# A nanobody against an SIS domain-containing protein

The target was an SIS domain-containing protein from the Terrabacteria group.

Target sequence: MAAGLALVAAYRAGGKLLIFGNGGSAADSQHIAAEFVGRFYLERRALPAMALNVNSSAVTAIGNDLGFDVVFARQLEAFGRVGDVAMGLSTSGDSANVVAGLRRARESGLVTVALVGASGGRMAAYADHLVTIPSTDTPRIQETHILLGHIWSEMVEVALFGTPTW

Starting nanobody, numbered sequentially along the chain: QVQLVESGGGLVQAGGSLRLSCTASGYTVSTAINAWYRQAPGKERELVAAILTTGRAIYADSVKGRFTISRDNTKNTVSLQMDSLKPEDTAVYYCNAIASLEGSLIVYDFWGQGTQVTVSS

Folding the sequences together gives this model.
Amino acid sequence: MAAGLALVAAYRAGGKLLIFGNGGSAADSQHIAAEFVGRFYLERRALPAMALNVNSSAVTAIGNDLGFDVVFARQLEAFGRVGDVAMGLSTSGDSANVVAGLRRARESGLVTVALVGASGGRMAAYADHLVTIPSTDTPRIQETHILLGHIWSEMVEVALFGTPTW
Amino acid sequence: QVQLVESGGGLVQAGGSLRLSCTASGYTVSTAINAWYRQAPGKERELVAAILTTGRAIYADSVKGRFTISRDNTKNTVSLQMDSLKPEDTAVYYCNAIASLEGSLIVYDFWGQGTQVTVSS
């Protein structure tokens, strides 16, 4: 609920979603971002969302030149604006580059959302909204993360474009 | 039914202070994201400050250090203390709430009518 409200508020304010994670959580990041940029259920304008794993040139350059731990934090520095949402996904809650991303986002005035498993891990310290899944089984956690992403996509569409205003 | 009623606007000299208040009914301010926006003539409405459900405040760079957003859960109000006002702060200020009602997954976006703030040099 609180994470969905944060997304609606960001889009109302003209902000965007910056979403990131590793491995399966990187795939989830792309999937969720696509629901906003494209559409989910409604015919409506594009909503700005960007997964931070997708520019492979940026990812490899940052990783090679600055270190992989800052691969998301560097992009959040470049693209983040006050009031944007930074959403970090990590089933453990302890992925170093996700923790660094959320810390940087919070310092820059972004609203932070952390999607984790049973434990918030190190990400909890930097999350405005910590979303825990009561499981230690990575596939079940990731399935639930994408389920929440779809729920939030629907909530945002209904809130911003829902009942036809006539 | 949800209502947001603003008060506290007016004319003030540069360097002065004003306190805007927004009284909410039909929802509980602690369950919502409450914000102040402003719109100057010929400009788009912009975020000034927001207060998250957790109580954390977010400020636009142009007002950081000068403005303070707060909420009072017992009076169901959201306030904006505006200090060190500048002529650039002249605008209509709007109270806004993003809330879910009755535990619903449906999220609503509510706006007040706006209150004029004019800062003279």

All structures and outcomes below are a model's predictions, plausible but untested by experiment.

## Charged sites and their surroundings in CDR3 and CDR2

The first trial made the mutation Asp109→Lys in the nanobody's CDR3, and the result was far inferior by the score to its parent, the starting design. Asp109 had lain against Arg12, on the target's N-terminal helix, and formed a salt bridge with it. With lysine there, the model could not place the nanobody reliably. The likely cause was that an attraction between opposite charges had become a repulsion between two positive ones. Aspartate was kept.

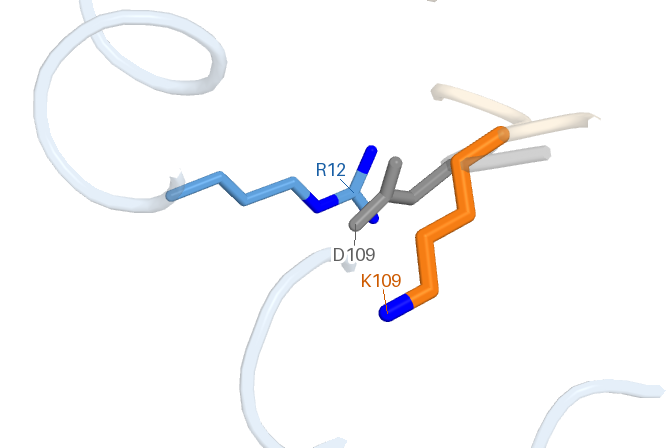
Asp109→Lys beside target Arg12, with the old side chain in gray, the new one in orange and the target residue in blue. In every panel, a dashed line is a polar contact in that particular model; the discussion ignores those that don't recur across predictions.

Trial 2 combined Tyr59→Gln in CDR2 with Ser100→Thr in CDR3 and came out about level with the parent. Glutamine, like tyrosine before it, only grazed target Val82. Ser100 had been at the fringe of target Met1 and Leu5, whereas threonine, with its extra methyl group, rested against Met1. That closer contact brought the pair no net advantage, and neither mutation was retained.

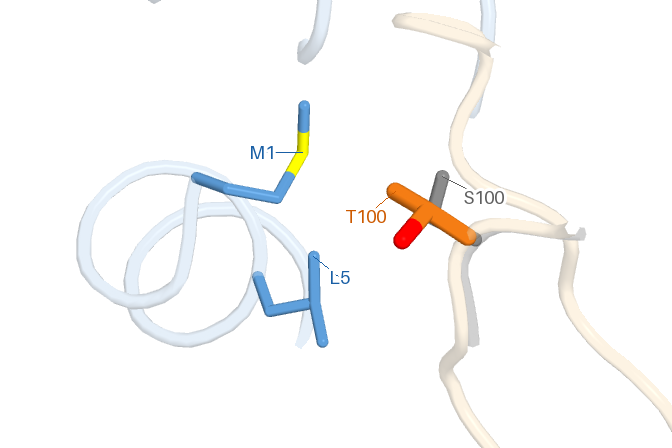
Ser100→Thr with target Met1 and Leu5.

In trial 3, Arg56→Lys in CDR2 proved inferior by the score. The arginine had formed a salt bridge with target Asp128 and hydrogen bonds to the backbone of target Arg106 and Leu110, lying against Arg106 despite their shared charge. The lysine variant gave no dependable arrangement of the complex. Lysine preserves the charge but lacks the flat guanidinium group, which can donate hydrogen bonds in several directions, so charge alone was probably insufficient. The parent stood.

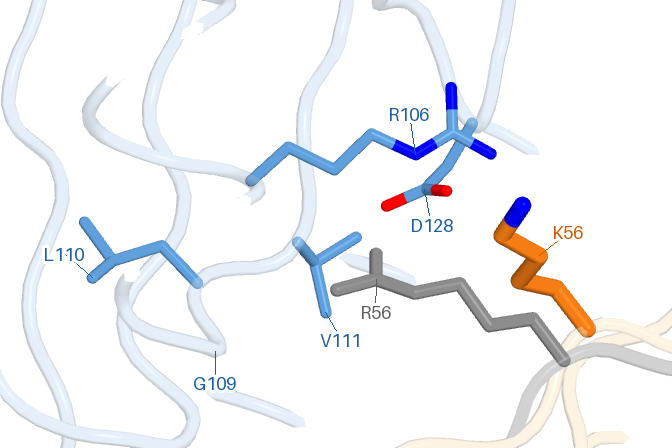
Arg56→Lys among target Arg106, Leu110 and Asp128.

Asp109→Leu, in trial 4, was far inferior to the parent and was discarded. Leucine resembles aspartate in outline but cannot form its salt bridge to target Arg12, and the position of the nanobody again became uncertain. Since leucine is uncharged, the result suggested that losing the acid was costly even without added repulsion.

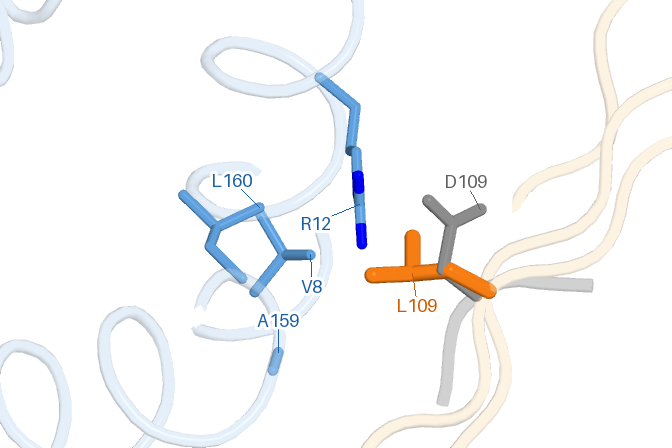
Asp109→Leu with target Val8, Arg12, Ala159 and Leu160.

## The helical face of the target

Trial 5 shortened a CDR3 side chain through Ile98→Val, giving a design superior by the score. Isoleucine had made nonpolar contact with Val8 and Ala9 of the target's N-terminal helix. Valine kept both partners and also met Leu5. That a smaller residue reached more of the helix suggested that removing one carbon let the surfaces settle together more closely. This design became the parent.

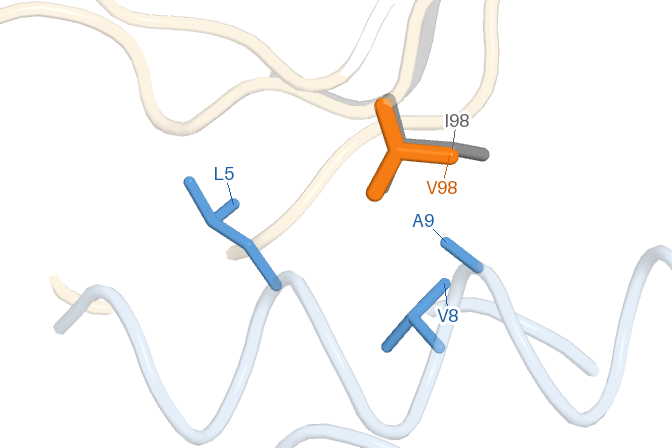
Ile98→Val against target Leu5, Val8 and Ala9.

Leu105→Asp, also in CDR3, left the score essentially unchanged in trial 6. Leucine had leaned on target Met155, while aspartate only skirted that residue and target Met1. Trading a hydrophobic contact for a charge at no evident cost pointed to a position on the rim, where water could still reach the side chain. Leucine stayed in the parent.

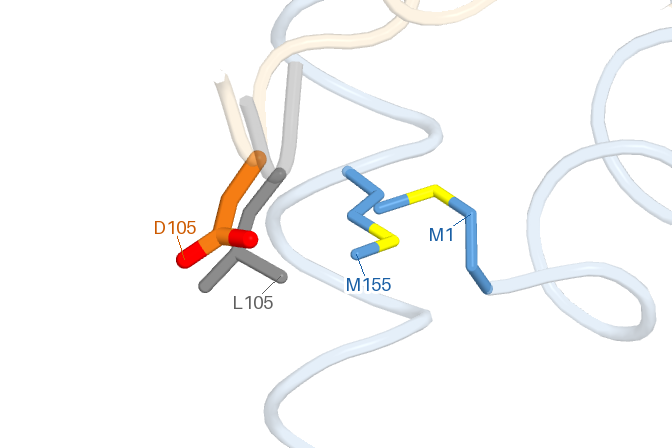
Leu105→Asp near target Met1 and Met155.

With Ile33→Thr in CDR1, trial 7 produced a far inferior design. Isoleucine had spanned target Leu5, Ala6 and Ala9, but threonine held only Ala9. The losses spread further, as nanobody Leu47 parted from target Ala13 and nanobody Val98 from target Leu5. Threonine is branched like isoleucine but shorter and polar, and it probably covered this nonpolar patch too poorly to keep the helix seated. The mutation was dropped.

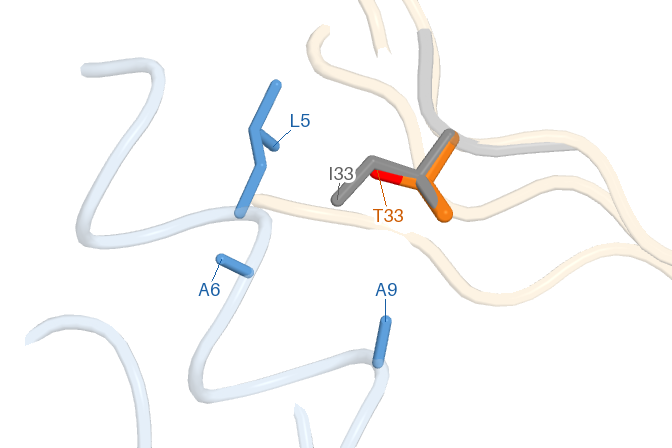
Ile33→Thr facing target Leu5, Ala6 and Ala9.

Trial 8 introduced Asp109→Gln, which was also far inferior by the score. Glutamine still lay alongside target Arg12 and formed a hydrogen bond with it, but the salt bridge was gone. A neutral polar group evidently could not stand in for a negative charge, even while touching the same partner. The parent kept its aspartate.

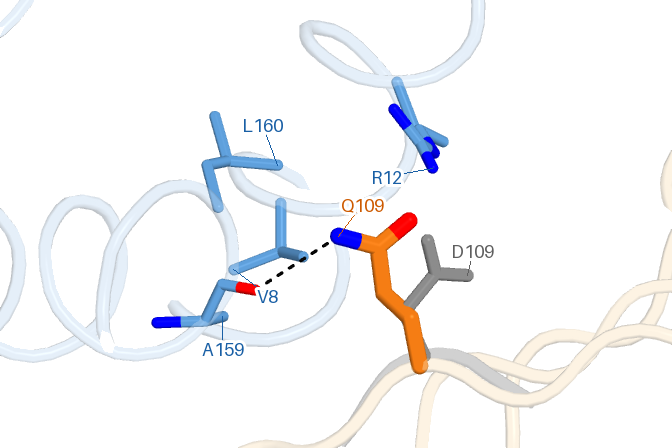
Asp109→Gln with target Val8, Arg12, Ala159 and Leu160.

## The CDR2 edge and the N-terminal helix

The CDR2 mutation Tyr59→Ile made the design of trial 9 superior to the parent. Neither side chain did more than brush target Val82, so the contacts of position 59 itself did not explain the gain. The neighbouring nanobody residue Ile58, however, came to rest on Val111 in a strand of the target. The benefit may therefore have been indirect, arising from a small shift of CDR2. Ile59 joined Val98 in the parent.

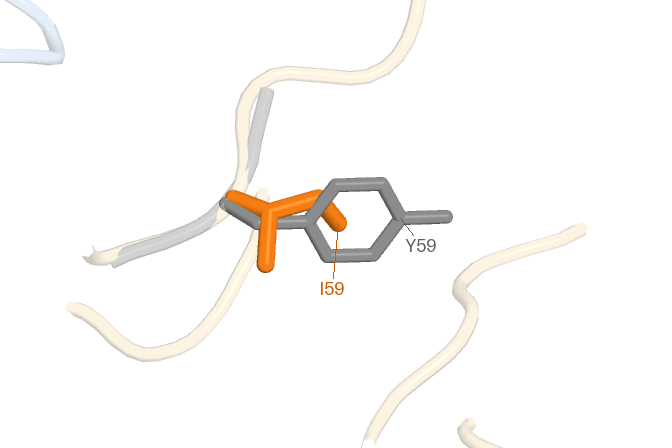
Tyr59→Ile, with no target residue near enough to be drawn.

In trial 10, Asp109→Tyr was far inferior by the score and was set aside. Tyrosine, like glutamine, touched target Arg12 and hydrogen-bonded to it without pairing with its charge. In addition, Tyr37 of the nanobody framework lost a hydrogen bond to the backbone of target Ala13. The bulky ring may have disturbed the local fit, although the missing negative charge was the feature shared by all four replacements so far.

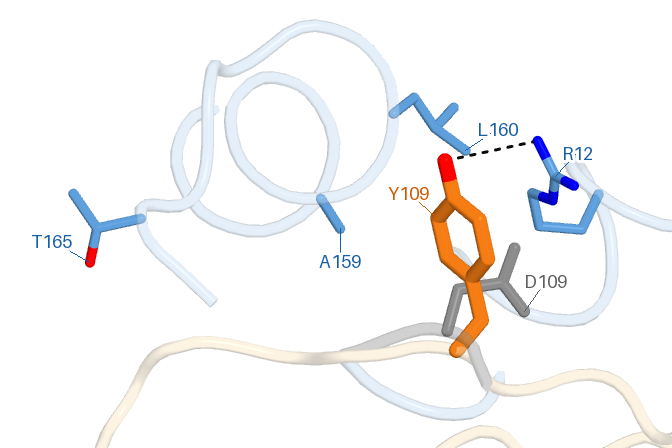
Asp109→Tyr with target Arg12, Ala159, Leu160 and Thr165.

Trial 11 brought Thr54→Asn into CDR2, and the design was superior by the score. Threonine had made only marginal contact with Asp128 in a target loop, whereas asparagine formed a hydrogen bond with it. An asparagine amide extends farther from the backbone than a threonine hydroxyl, and that reach plausibly gave the target's acid another partner alongside nanobody Arg56. Asn54 was adopted into the parent.

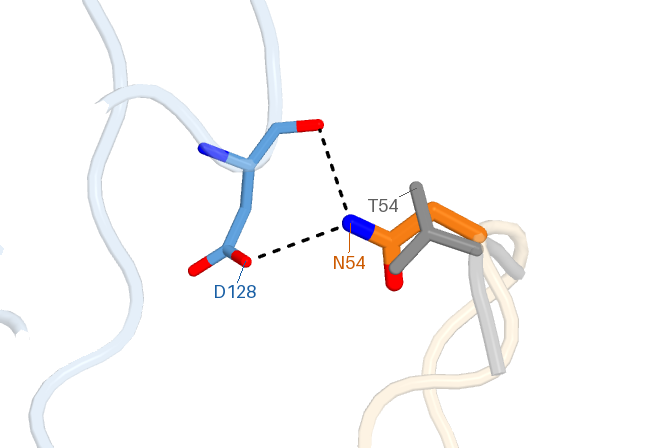
Thr54→Asn beside target Asp128.

Ile33→Leu, an exchange of isomers, left the design of trial 12 far inferior to the parent. Leucine preserved the contacts with target Leu5 and Ala6 but gave up Ala9, the very residue that threonine had retained. Because leucine matches isoleucine in size and nonpolar character, the difference most likely lay in shape. Of the three residues tried, only isoleucine covered the whole patch, and it remained in place.

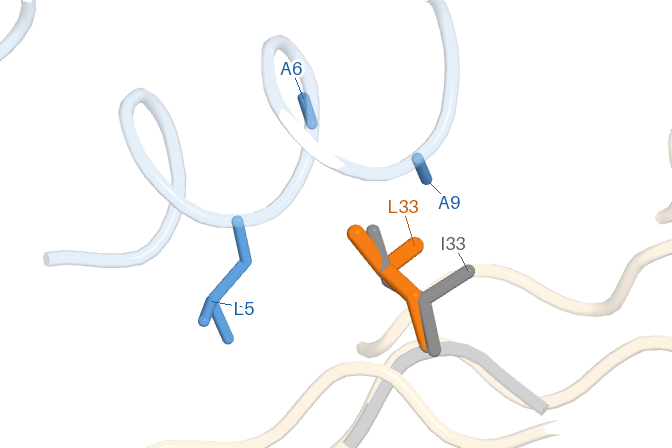
Ile33→Leu facing target Leu5, Ala6 and Ala9.

## The rim and the salt bridges

Trial 13 tested Ser100→Ala, which was neither superior nor inferior to any clear degree. In this parent the serine already sat against target Met1, and alanine did the same. The hydroxyl group thus seemed dispensable, in keeping with the earlier tolerance of a design bearing threonine here. The parent was left as it was.

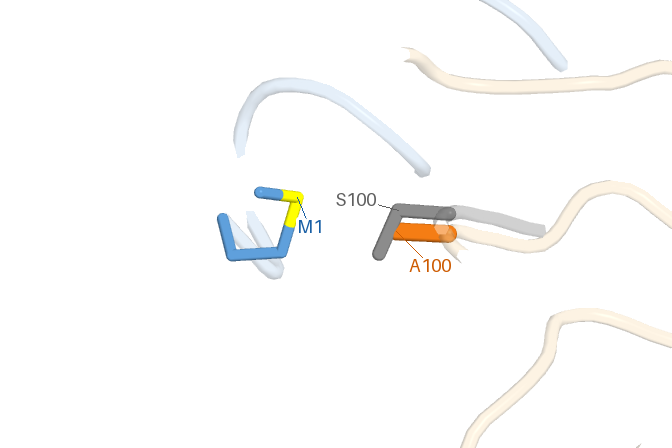
Ser100→Ala next to target Met1.

Arg56→Lys and Asp109→Glu came together in trial 14, and the pair was far inferior by the score. In the parent, Arg56 had bridged to target Asp128 and hydrogen-bonded to the backbone of target Leu110, while Asp109 had paired with target Arg12. Both charges survived the mutations, yet the model found no trustworthy placement for the nanobody. Lys56 was a reasonable suspect after trial 3, but this trial could not apportion the loss. The double mutant was rejected.

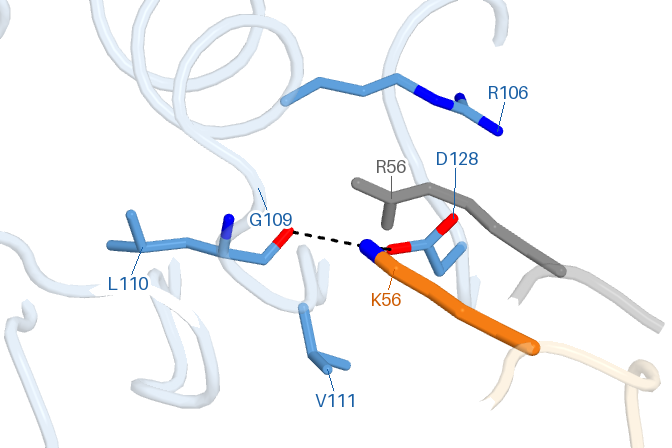
Arg56→Lys with target Arg106, Leu110, Val111 and Asp128.

Leu105→Phe scored on a par with the parent in trial 15 and was not taken up. Leucine by now had only glancing contact with target Met1 and Met155, and the larger aromatic ring settled onto Met155. As both an acid and an aromatic residue had made little difference, this contact appeared to add little to predicted binding.

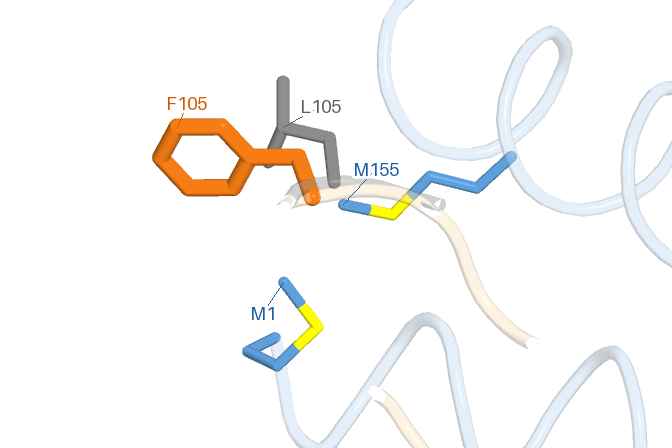
Leu105→Phe near target Met1 and Met155.

In trial 16, Thr31→Asn in CDR1 hardly moved the score. Old and new side chains alike lay at the limit of contact with target Leu5. The same exchange had gained a hydrogen bond at position 54, but here the amide found no such partner on the target, which probably accounted for the difference. Threonine was retained.

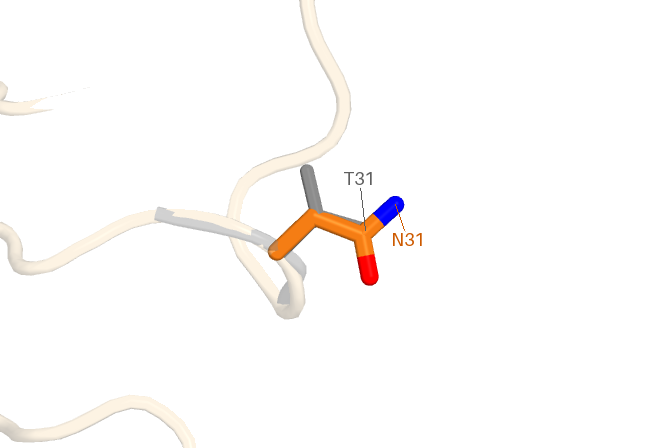
Thr31→Asn, with no target residue close enough to appear.

Trial 17 paired Thr53→Gln in CDR2 with Asp109→Glu in CDR3, and the combination was superior by the score. Thr53 had lightly touched target His129, and the longer glutamine added equally faint contacts with target Ala2 and Leu5. Glu109 maintained both the close contact and the salt bridge with target Arg12, while nanobody Val107 gained a contact with target Met155. Neither mutation was tested alone, so neither could be credited with the gain. Glutamate was nonetheless compatible with the site, supporting the inference that position 109 needed a negative charge more than aspartate in particular. Both mutations passed into the parent.

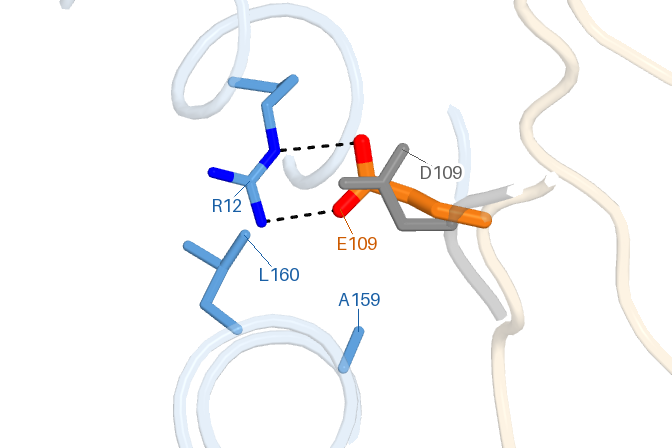
Asp109→Glu with target Arg12, Ala159 and Leu160.

Made singly on this parent in trial 18, Arg56→Lys was far inferior by the score. Arginine had still rested against target Arg106, hydrogen-bonded to the Leu110 backbone and paired with Asp128. With lysine, the modelled complex was once more unreliable. The recurrence in different parents suggested that the gains elsewhere could not replace the reach and hydrogen bonding of the guanidinium group, and arginine was kept.

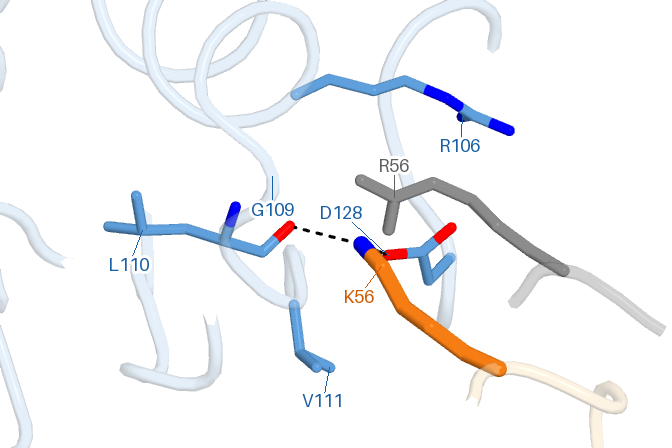
Arg56→Lys amid target Arg106, Gly109, Leu110 and Asp128.

## The interface as a whole

The best design was that of trial 17, which carried Thr53→Gln, Thr54→Asn, Tyr59→Ile, Ile98→Val and Asp109→Glu. It was far superior by the score to the starting nanobody, and its interface was predicted with confidence.

Final sequence: QVQLVESGGGLVQAGGSLRLSCTASGYTVSTAINAWYRQAPGKERELVAAILQNGRAIIADSVKGRFTISRDNTKNTVSLQMDSLKPEDTAVYYCNAVASLEGSLIVYEFWGQGTQVTVSS

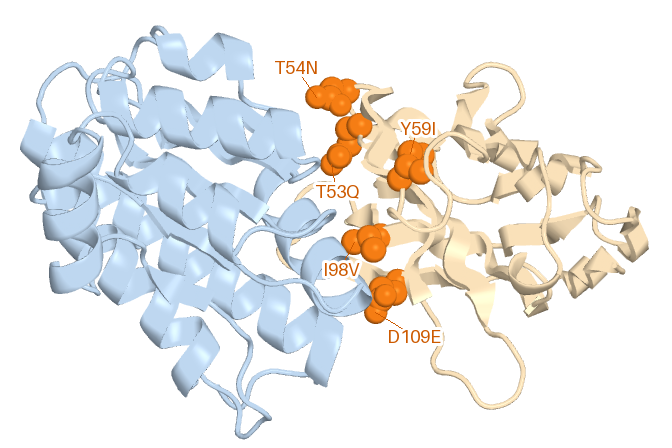
The whole final complex, with the target in pale blue, the nanobody in pale orange and the side chains that differ from the start as orange spheres.

The predictions favored a binder that laid closely fitted nonpolar side chains along the target's N-terminal helix. Isoleucine at nanobody position 33 covered target Leu5, Ala6 and Ala9, and valine suited position 98 better than the larger isoleucine. Nanobody Val107 linked this patch to target Met155 and Ala159, while the framework residues Tyr37, Leu47 and Trp111 lined the helix around Arg12 and Ala13, although none of these four was varied.

Two charged anchors accompanied the nonpolar patch. One was an acid at position 109, either aspartate or glutamate, opposite target Arg12. The other was arginine at position 56, which engaged both target Asp128 and the nearby backbone. Asparagine was favored at position 54 as a further hydrogen-bond donor to Asp128, and isoleucine at position 59, perhaps because it helped nanobody Ile58 join Leu52 against target Val111. Positions 31, 100 and 105 tolerated the changes tried but offered no clear gain.

The predictions argued against a neutral or positive residue at position 109, lysine at position 56, and threonine or leucine at position 33. At these three sites they favored, respectively, a negative charge, a guanidinium group and the particular shape of isoleucine.